# Side-chain replacements in a minibinder against an Asp23/Gls24 family protein

The starting design is a 75-residue, mostly helical minibinder that lays a short C-terminal strand alongside a strand of its target, an Asp23/Gls24 family envelope stress response protein from Eubacteriales. All structures and binding outcomes here are computed predictions, untested by experiment.

Target sequence: MGGSKMSATIQNEMGKIVYSDDYIATIVGCAATECYGVVGMAVAKASDGLWNAIKKENLKKGVRISVDESHRLKIDLNVVVEYGISIYAAASSIIETIRYKVESATGLSVKEVNIIVSGIRVQD

Starting binder sequence: MSEELRKLIRELFDNPDNEQVILEMAEQILEQLPGSERAYAEAKLKNAKTGKEMIRTIFEIMKRFGINAKVKITN

Predicted starting complex, target first:
């Protein structure tokens, strides 16, 4: 059997729910942009200024979702951060916020959140 | 990009005023650049007057010459 991508699925009292990666990624992208120290989302191939202009309908482009065999989520997000803050402290807050928002919205378990710093804004 | 550069970037994330880390980052960047690209980068770094300006210049050089700056932070 070749590798296949597992869908984010939960069985609950209402039945079976399948969540699209796009739906989960949108939750993640919106949550991340509200966090302290996050200037904006970045896409994998984005160069300089485009990370600042990612529209709300496109925030998911900075997020990658995968599901393990236990239906737990692995979330990778690409962010641009403000220079001069403690990014490790900010990252802990971002990770916990994203875990909370995704688990609350879906009931799925988040196994890990990886923050990929893809740019740094240095203001005068 | 070497793991050494990523380690320095992580150290800078937690202590952005660390001038030794900033200088080490500049050295790591220059080691990766050949000939005229290195000369360009050296000239730009020489014009930076503050640590903040030097960090901005380092990231601009990394972007210009395709040096990967992505740093993964795991829970």
């Amino acid at each position: 059997m070749g590798g296949s991508k597992m869908s984010a699925t939960i069985q609950n009292e209402m039945g079976k729910i399948v969540y699209s990666d796009d739906y989960i990624a949108t939750i993640v992208g919106c949550a991340a942009t509200e966090c302290y120290g996050v200037v904006g989302m970045a896409v994998a191939k984005a160069s300089d200024g485009l990370w600042n202009a990612i529209k709300k309908e496109n925030l998911k482009k900075g997020v990658r979702i995968s599901v393990d065999e236990s239906h737990r989520l692995k979330i990778d997000l690409n962010v641009v951060v403000e220079y001069g803050i403690s990014i490790y402290a900010a990252a802990s807050s971002i990770i916990e916020t994203i875990r909370y928002k995704v688990e609350s919205a879906t009931g799925l378990s988040v196994k890990e959140v990886n923050i990929i710093v893809s740019g740094i804004r240095v203001q005068d | 990009m070497s793991e050494e550069l990523r380690k320095l970037i992580r150290e800078l994330f937690d202590n952005p005023d660390n001038e030794q880390v900033i200088l080490e980052m500049a050295e790591q960047i220059l080691e990766q650049l050949p000939g005229s690209e290195r000369a360009y980068a050296e000239a730009k770094l020489k014009n930076a007057k503050t640590g903040k300006e030097m960090i901005r210049t380092i990231f601009e050089i990394m972007k210009r010459f395709g040096i990967n700056a992505k740093v993964k932070i795991t829970n």

Binder Val71 and Ile73 form backbone hydrogen bonds with target Val117 and Ile115, and the Ile73 side chain rests against target Tyr88 and Ala91. Binder Phe13 covers a hydrophobic patch of target Ile87, Tyr88, Val117 and Ile120. Binder Leu12, Pro16 and Ile55 gather around target Tyr83, while binder Lys52 and Arg56 reach the target's C-terminal tail.

Each design is built on and compared with the best so far, called the reference. Residues belong to the binder unless identified as the target's.

## L12Y and F13I

The L12Y/F13I variant's predicted affinity for the target decreases sharply. In the reference, Leu12 at the end of helix 1 touches target Tyr83, and loop residue Phe13 covers the hydrophobic patch. The variant cannot be placed reliably, so its contacts are unknown. Tyrosine may crowd its site, or isoleucine may cover less than the phenyl ring, but the effects cannot be separated.

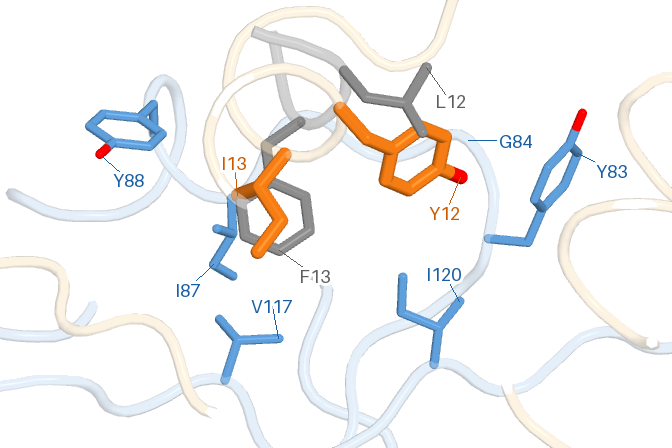
L12Y and F13I near target Tyr83, Ile87, Tyr88, Val117 and Ile120, with old side chains gray, new ones orange and target residues blue. Dashes in these pictures mark polar contacts in a single prediction; a bond that most other predictions lack is treated as absent in the text.

## P16K, V71P and K72L

With P16K, V71P and K72L, the modelled association seems to deteriorate. Lys16 in helix 2 loses proline's contacts with target Tyr83 and Gly84, and Phe13 leaves most of its patch. On the strand, Pro71 retains a backbone bond to target Val117, and Leu72 meets target Ile116 instead of Asn114. Proline lacks an amide hydrogen and generally suits strands poorly, which may add to the cost. The starting design remains the reference.

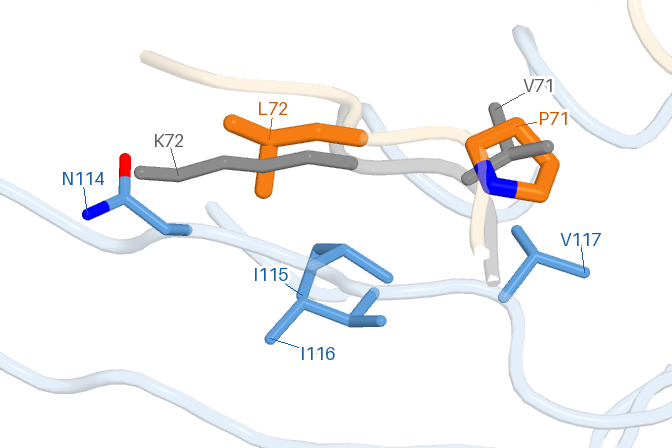
V71P and K72L beside target Asn114, Ile115, Ile116 and Val117.

## R56Y, K70R and I73L

If the binder takes on R56Y, K70R and I73L, its engagement with the target is expected to be preserved. Tyr56 in helix 4 still touches target Val122 but gives up a hydrogen bond there and the salt bridge to target Asp124. Loop residue Arg70 keeps lysine's hydrogen bonds to target Ala44 and Asn78, while Leu73 extends its packing to target Ile87, Ile115 and Val117. Gains and losses may cancel, and none of the replacements is kept.

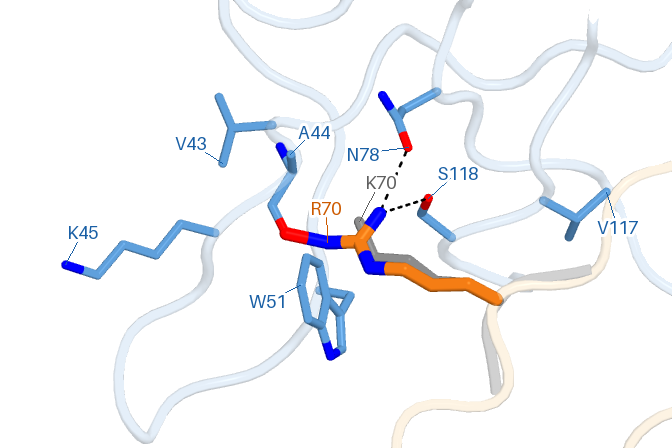
K70R among target Ala44, Trp51, Asn78 and Ser118.

## K72N and T74S

The K72N/T74S variant's predicted affinity increases. Asn72 stays against target Asn114 and removes a positive charge near target Lys74, plausibly relieving repulsion. Just past the strand, Ser74 keeps threonine's hydrogen bond to target Asn114 and also packs against it.

The binder shifts as well: Phe13 leaves target Ile87, Tyr88 and Val117, Asp17 meets target Tyr88, and Asn18 hydrogen-bonds to the backbone of target Ile85 and Ile87. Neither replacement can be credited alone, and both pass into the new reference.

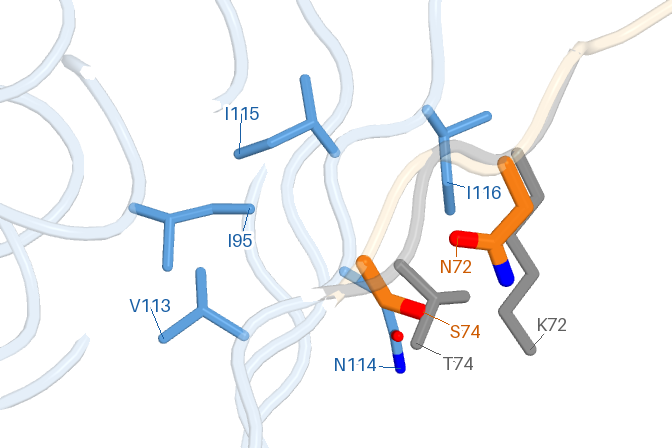
K72N and T74S near target Ile95 and the target strand from Val113 to Ile116.

## K63W, V71F and I73W

With K63W, V71F and I73W, the computed association appears to weaken. Lys63 in helix 4 only grazes target Asp48, whereas Trp63 lies against target Leu50 and Ser118. Phe71 reaches the hydrophobic patch, and Trp73 adds target Ile95. However, the binder sits differently: position 71 pairs with target Ile115 instead of Val117, and position 73 loses its backbone pairing. The large rings may push the strand out of register.

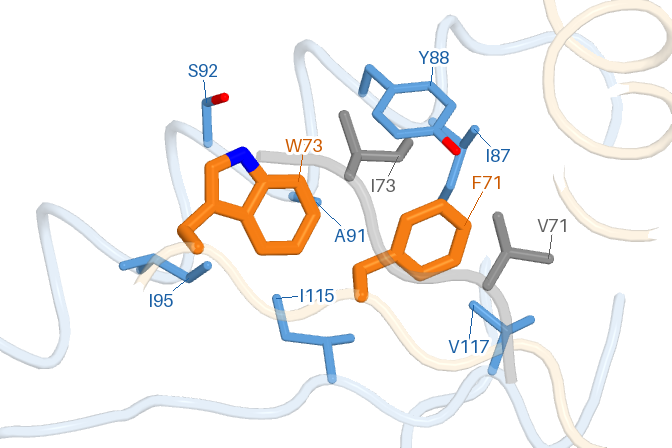
V71F and I73W near target Ile87, Tyr88, Ala91 and Ile95, with the old binder laid onto the new pose.

## K70I

If the binder takes on K70I, its engagement is predicted to be impaired. Both side chains touch target Ile116, while Asn75 loses contact with target Ile95. The local contacts do not explain the decline, though the loop leading into the strand may prefer a long, flexible, basic residue to a branched hydrophobic one.

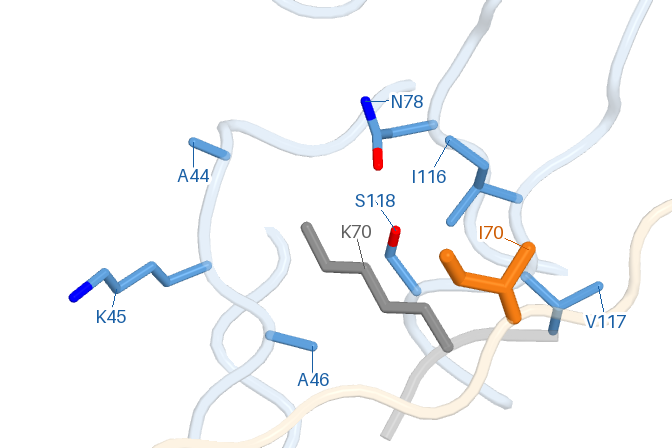
K70I near target Ala44, Asn78, Ile116 and Ser118.

## N15R, K52R and R56Y

The N15R/K52R/R56Y variant's computed affinity decreases. Loop residue Arg15 turns a marginal contact into packing against target Ile85 and Ser86. In helix 4, Arg52 keeps target Val122 but loses target Tyr83 and the hydrogen bond to target Gln123. Tyr56 trades target Val122 and the Asp124 salt bridge for target Leu50. A looser hold on the target's tail may outweigh the added loop contacts.

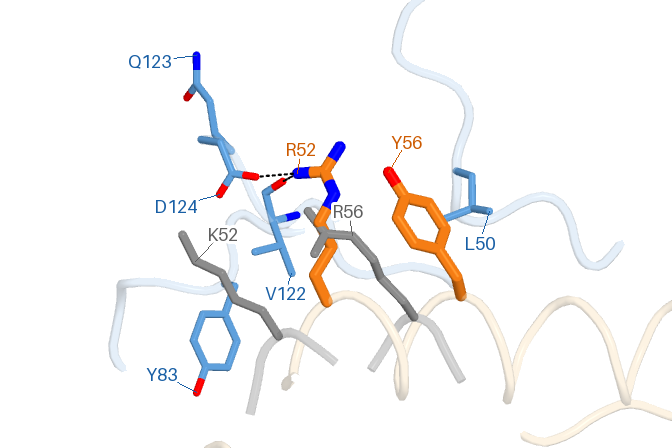
K52R and R56Y with target Leu50, Tyr83, Val122, Gln123 and Asp124.

## F59H, M62T and V71Y

With F59H, M62T and V71Y, the modelled association seems to hold. In helix 4, His59 gains a hydrogen bond to target Trp51 but loses target Ser118 and Gly119, and Thr62 meets target Leu50 where methionine has no stable contact. Tyr71 preserves strand pairing and hydrogen-bonds to target Tyr88. Packing lost at Val21 and Asn72 may offset these additions, and the reference is unchanged.

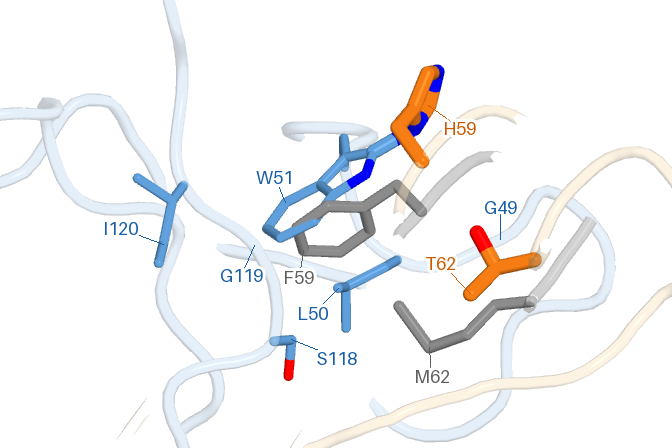
F59H and M62T near target Leu50, Trp51, Ser118 and Gly119.

## I73R

If the binder takes on I73R, its engagement is expected to be severely impaired. Ile73 combines backbone pairing to target Ile115 with packing against target Tyr88 and Ala91, whereas the arginine variant yields no dependable binding geometry. The likely cause is the cost of placing a charge in this nonpolar site between the target's helix and strand.

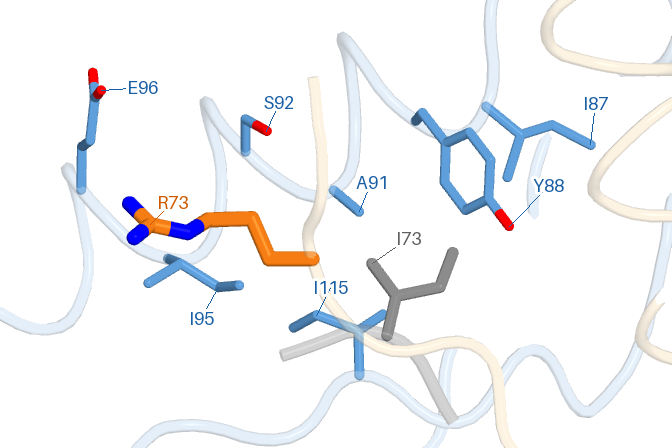
I73R near target Tyr88, Ala91, Ile95 and Ile115.

## I55V

The I55V variant's predicted affinity increases. Valine, one carbon smaller, touches the same target residues as isoleucine: Tyr83, Ile120 and Val122. Elsewhere, Met25 gains contact with target Ile120, and Lys52 gains a backbone hydrogen bond with target Tyr83. The smaller side chain may let helix 4 settle closer while keeping the site hydrophobic. I55V joins K72N and T74S in the reference.

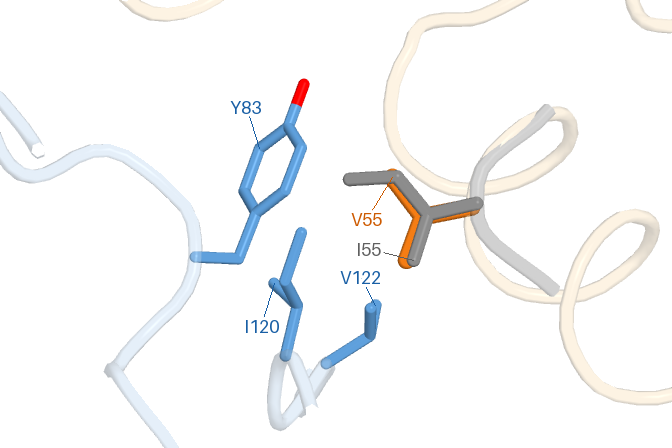
I55V among target Tyr83, Ile120 and Val122.

## M62K

With M62K, the modelled association seems to deteriorate. Methionine in the current reference lies against target Gly49, as does lysine, but Met25 loses its contact with target Ile120. The charge may disturb helix packing indirectly, although the contact at position 62 offers no explanation.

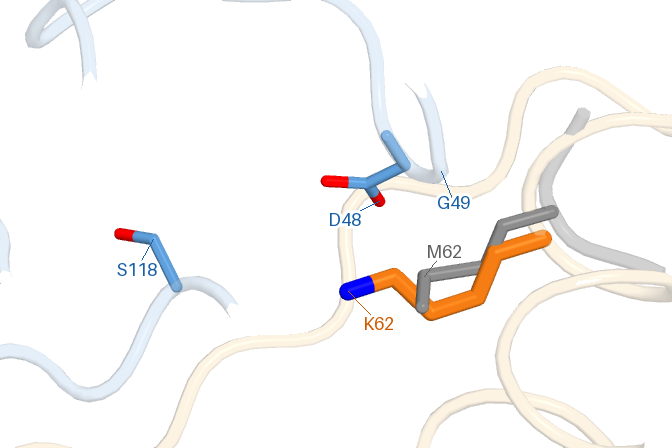
M62K near target Asp48, Gly49 and Ser118.

## N18D, G51S and N72V

If the binder takes on N18D, G51S and N72V, its engagement is predicted to suffer. Asp18 loses asparagine's hydrogen bonds to the backbone of target Ile85 and Ile87, plausibly because a carboxylate cannot donate them. Ser51 in helix 4 lacks glycine's faint contact with target Tyr83, while Val72 still touches target Asn114. The binder shifts, returning Phe13 to target Ile87 and Tyr88. The loss at position 18 is a reasonable suspect, but it is not isolated.

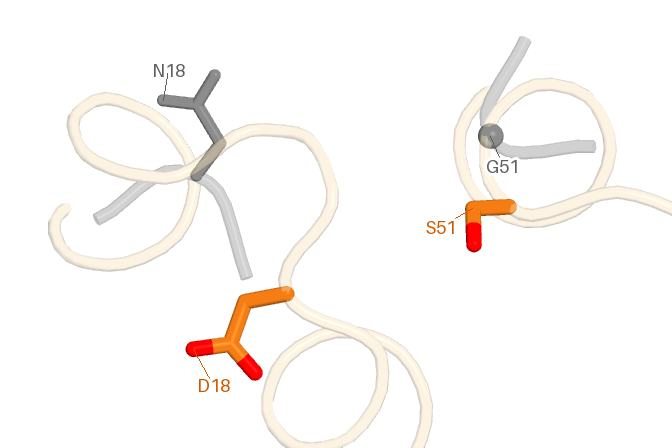
N18D and G51S, with the old binder laid onto the new pose and no target residue close enough to draw.

## N18Q, K52Y and I67V

The N18Q/K52Y/I67V variant's computed affinity falls steeply, and no trustworthy placement emerges. Glutamine may be too long to reproduce the hydrogen bonds of Asn18, and tyrosine may not fit where Lys52 engages target Tyr83, Val122 and Gln123. Loop residue Ile67 only brushes target Ser47 and Asp48, though its replacement could also contribute.

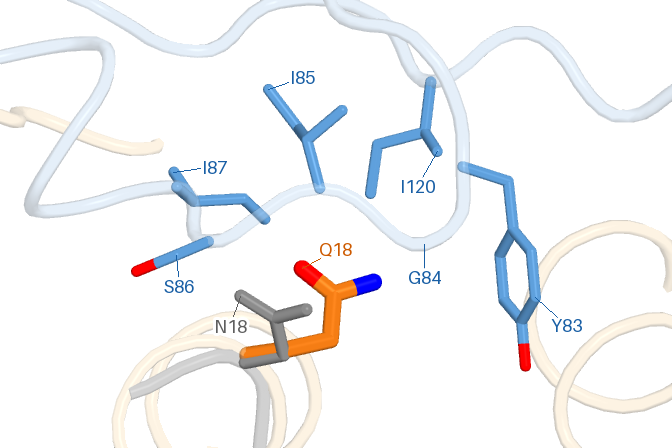
N18Q near target Tyr83 through Ile87 and target Ile120, with the variant laid onto the earlier design's pose.

## F13L, N68P and N72L

With F13L, N68P and N72L, the predicted association appears to weaken. Position 13 moves from target Tyr83 to target Val117 and Ile120. Loop residue Pro68 loses asparagine's hydrogen bond to the backbone of target Ala46, while Leu72 stays against target Asn114. The binder shifts, restoring Pro16 to target Tyr83 but breaking the hydrogen bonds of Asn18. Losing both asparagine anchors may account for the decline.

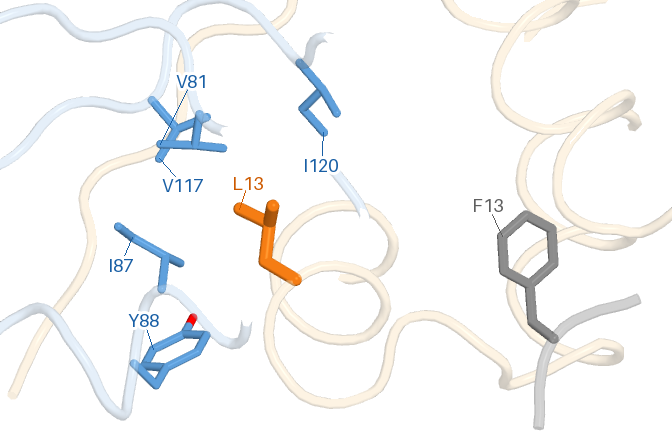
F13L near target Ile87, Tyr88, Val117 and Ile120, with the old binder laid onto the new pose.

## D17R, F59M and N72V

If the binder takes on D17R, F59M and N72V, its engagement is expected to be enhanced. Arg17 in helix 2 keeps the contact with target Tyr88, and Val72 keeps that with target Asn114. Met59 retains target Gly119 but loses target Ile120, and Phe13 leaves target Tyr83.

These contacts do not explain the gain. Arginine can stack on aromatic rings and valine favors strands, so either may help, but Val72 also appears in the design with N18D and G51S that is predicted to be weaker. All three replacements enter the reference.

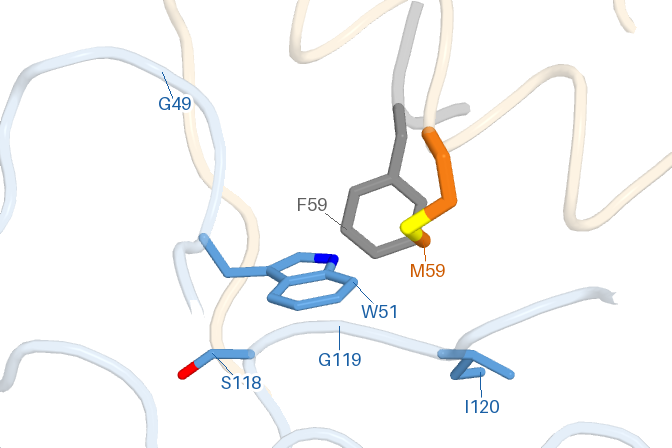
F59M near target Trp51, Ser118, Gly119 and Ile120.

## A69I

The A69I variant's predicted affinity decreases. Ala69, in the loop before the strand, lies just within reach of target Val117 and Ser118. Isoleucine makes fuller contact with target Ser118, but Met25 loses target Val117. The extra bulk may hold helix 2 away from the hydrophobic patch, and alanine is retained.

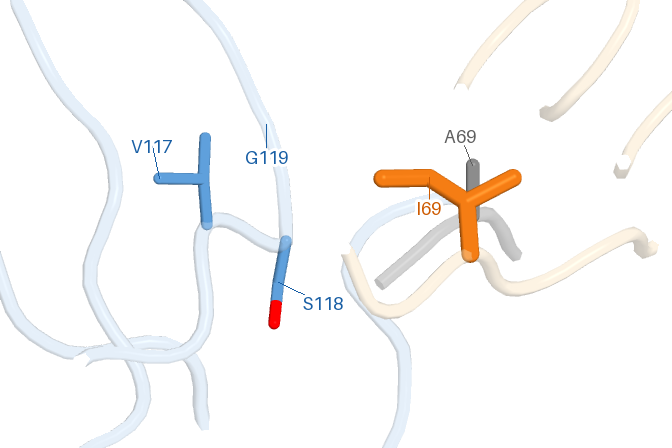
A69I beside target Val117, Ser118 and Gly119.

## The design with D17R, I55V, F59M, K72V and T74S

The best design overall carries D17R, I55V, F59M, K72V (by way of asparagine) and T74S. It is predicted to bind far better than the starting design, and its interface is modelled with confidence.

Final binder sequence: MSEELRKLIRELFDNPRNEQVILEMAEQILEQLPGSERAYAEAKLKNAKTGKEMVRTIMEIMKRFGINAKVVISN

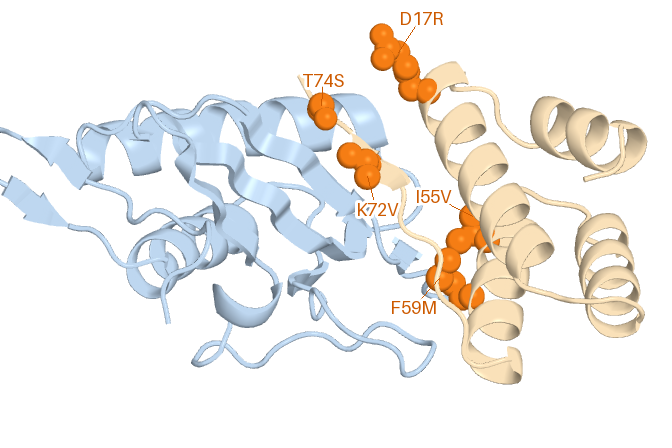
The whole final complex, with the target pale blue, the binder pale orange and side chains that differ from the start as orange spheres.

The predictions favor a binder strand paired through positions 71 and 73 with target Val117 and Ile115. Position 73 suits a medium aliphatic side chain, with isoleucine retained and leucine tolerated in combination. The favored designs have a neutral residue at 72, near target Lys74, and serine at 74.

In helix 2, they favor Asn18 bonded to the target backbone, nonpolar Val21 and Met25 over target Ile87, Val117 and Ile120, and Arg17 against target Tyr88. In helix 4, a compact Val55 fits among target Tyr83, Ile120 and Val122, with Lys52 alongside and Arg56 paired with target Asp124. Asn68 and Lys70 add hydrogen bonds to the backbone of target Ala46 and Ala44.

Single replacements argue against arginine at 73, lysine at 62 and isoleucine at 69 or 70. Combined replacements suggest, less firmly, avoiding large rings at both 71 and 73, proline at 68 or 71, and changes to Asn18 or Lys52. Overall, the predictions favor close fit and intact hydrogen bonds to the target backbone over added bulk.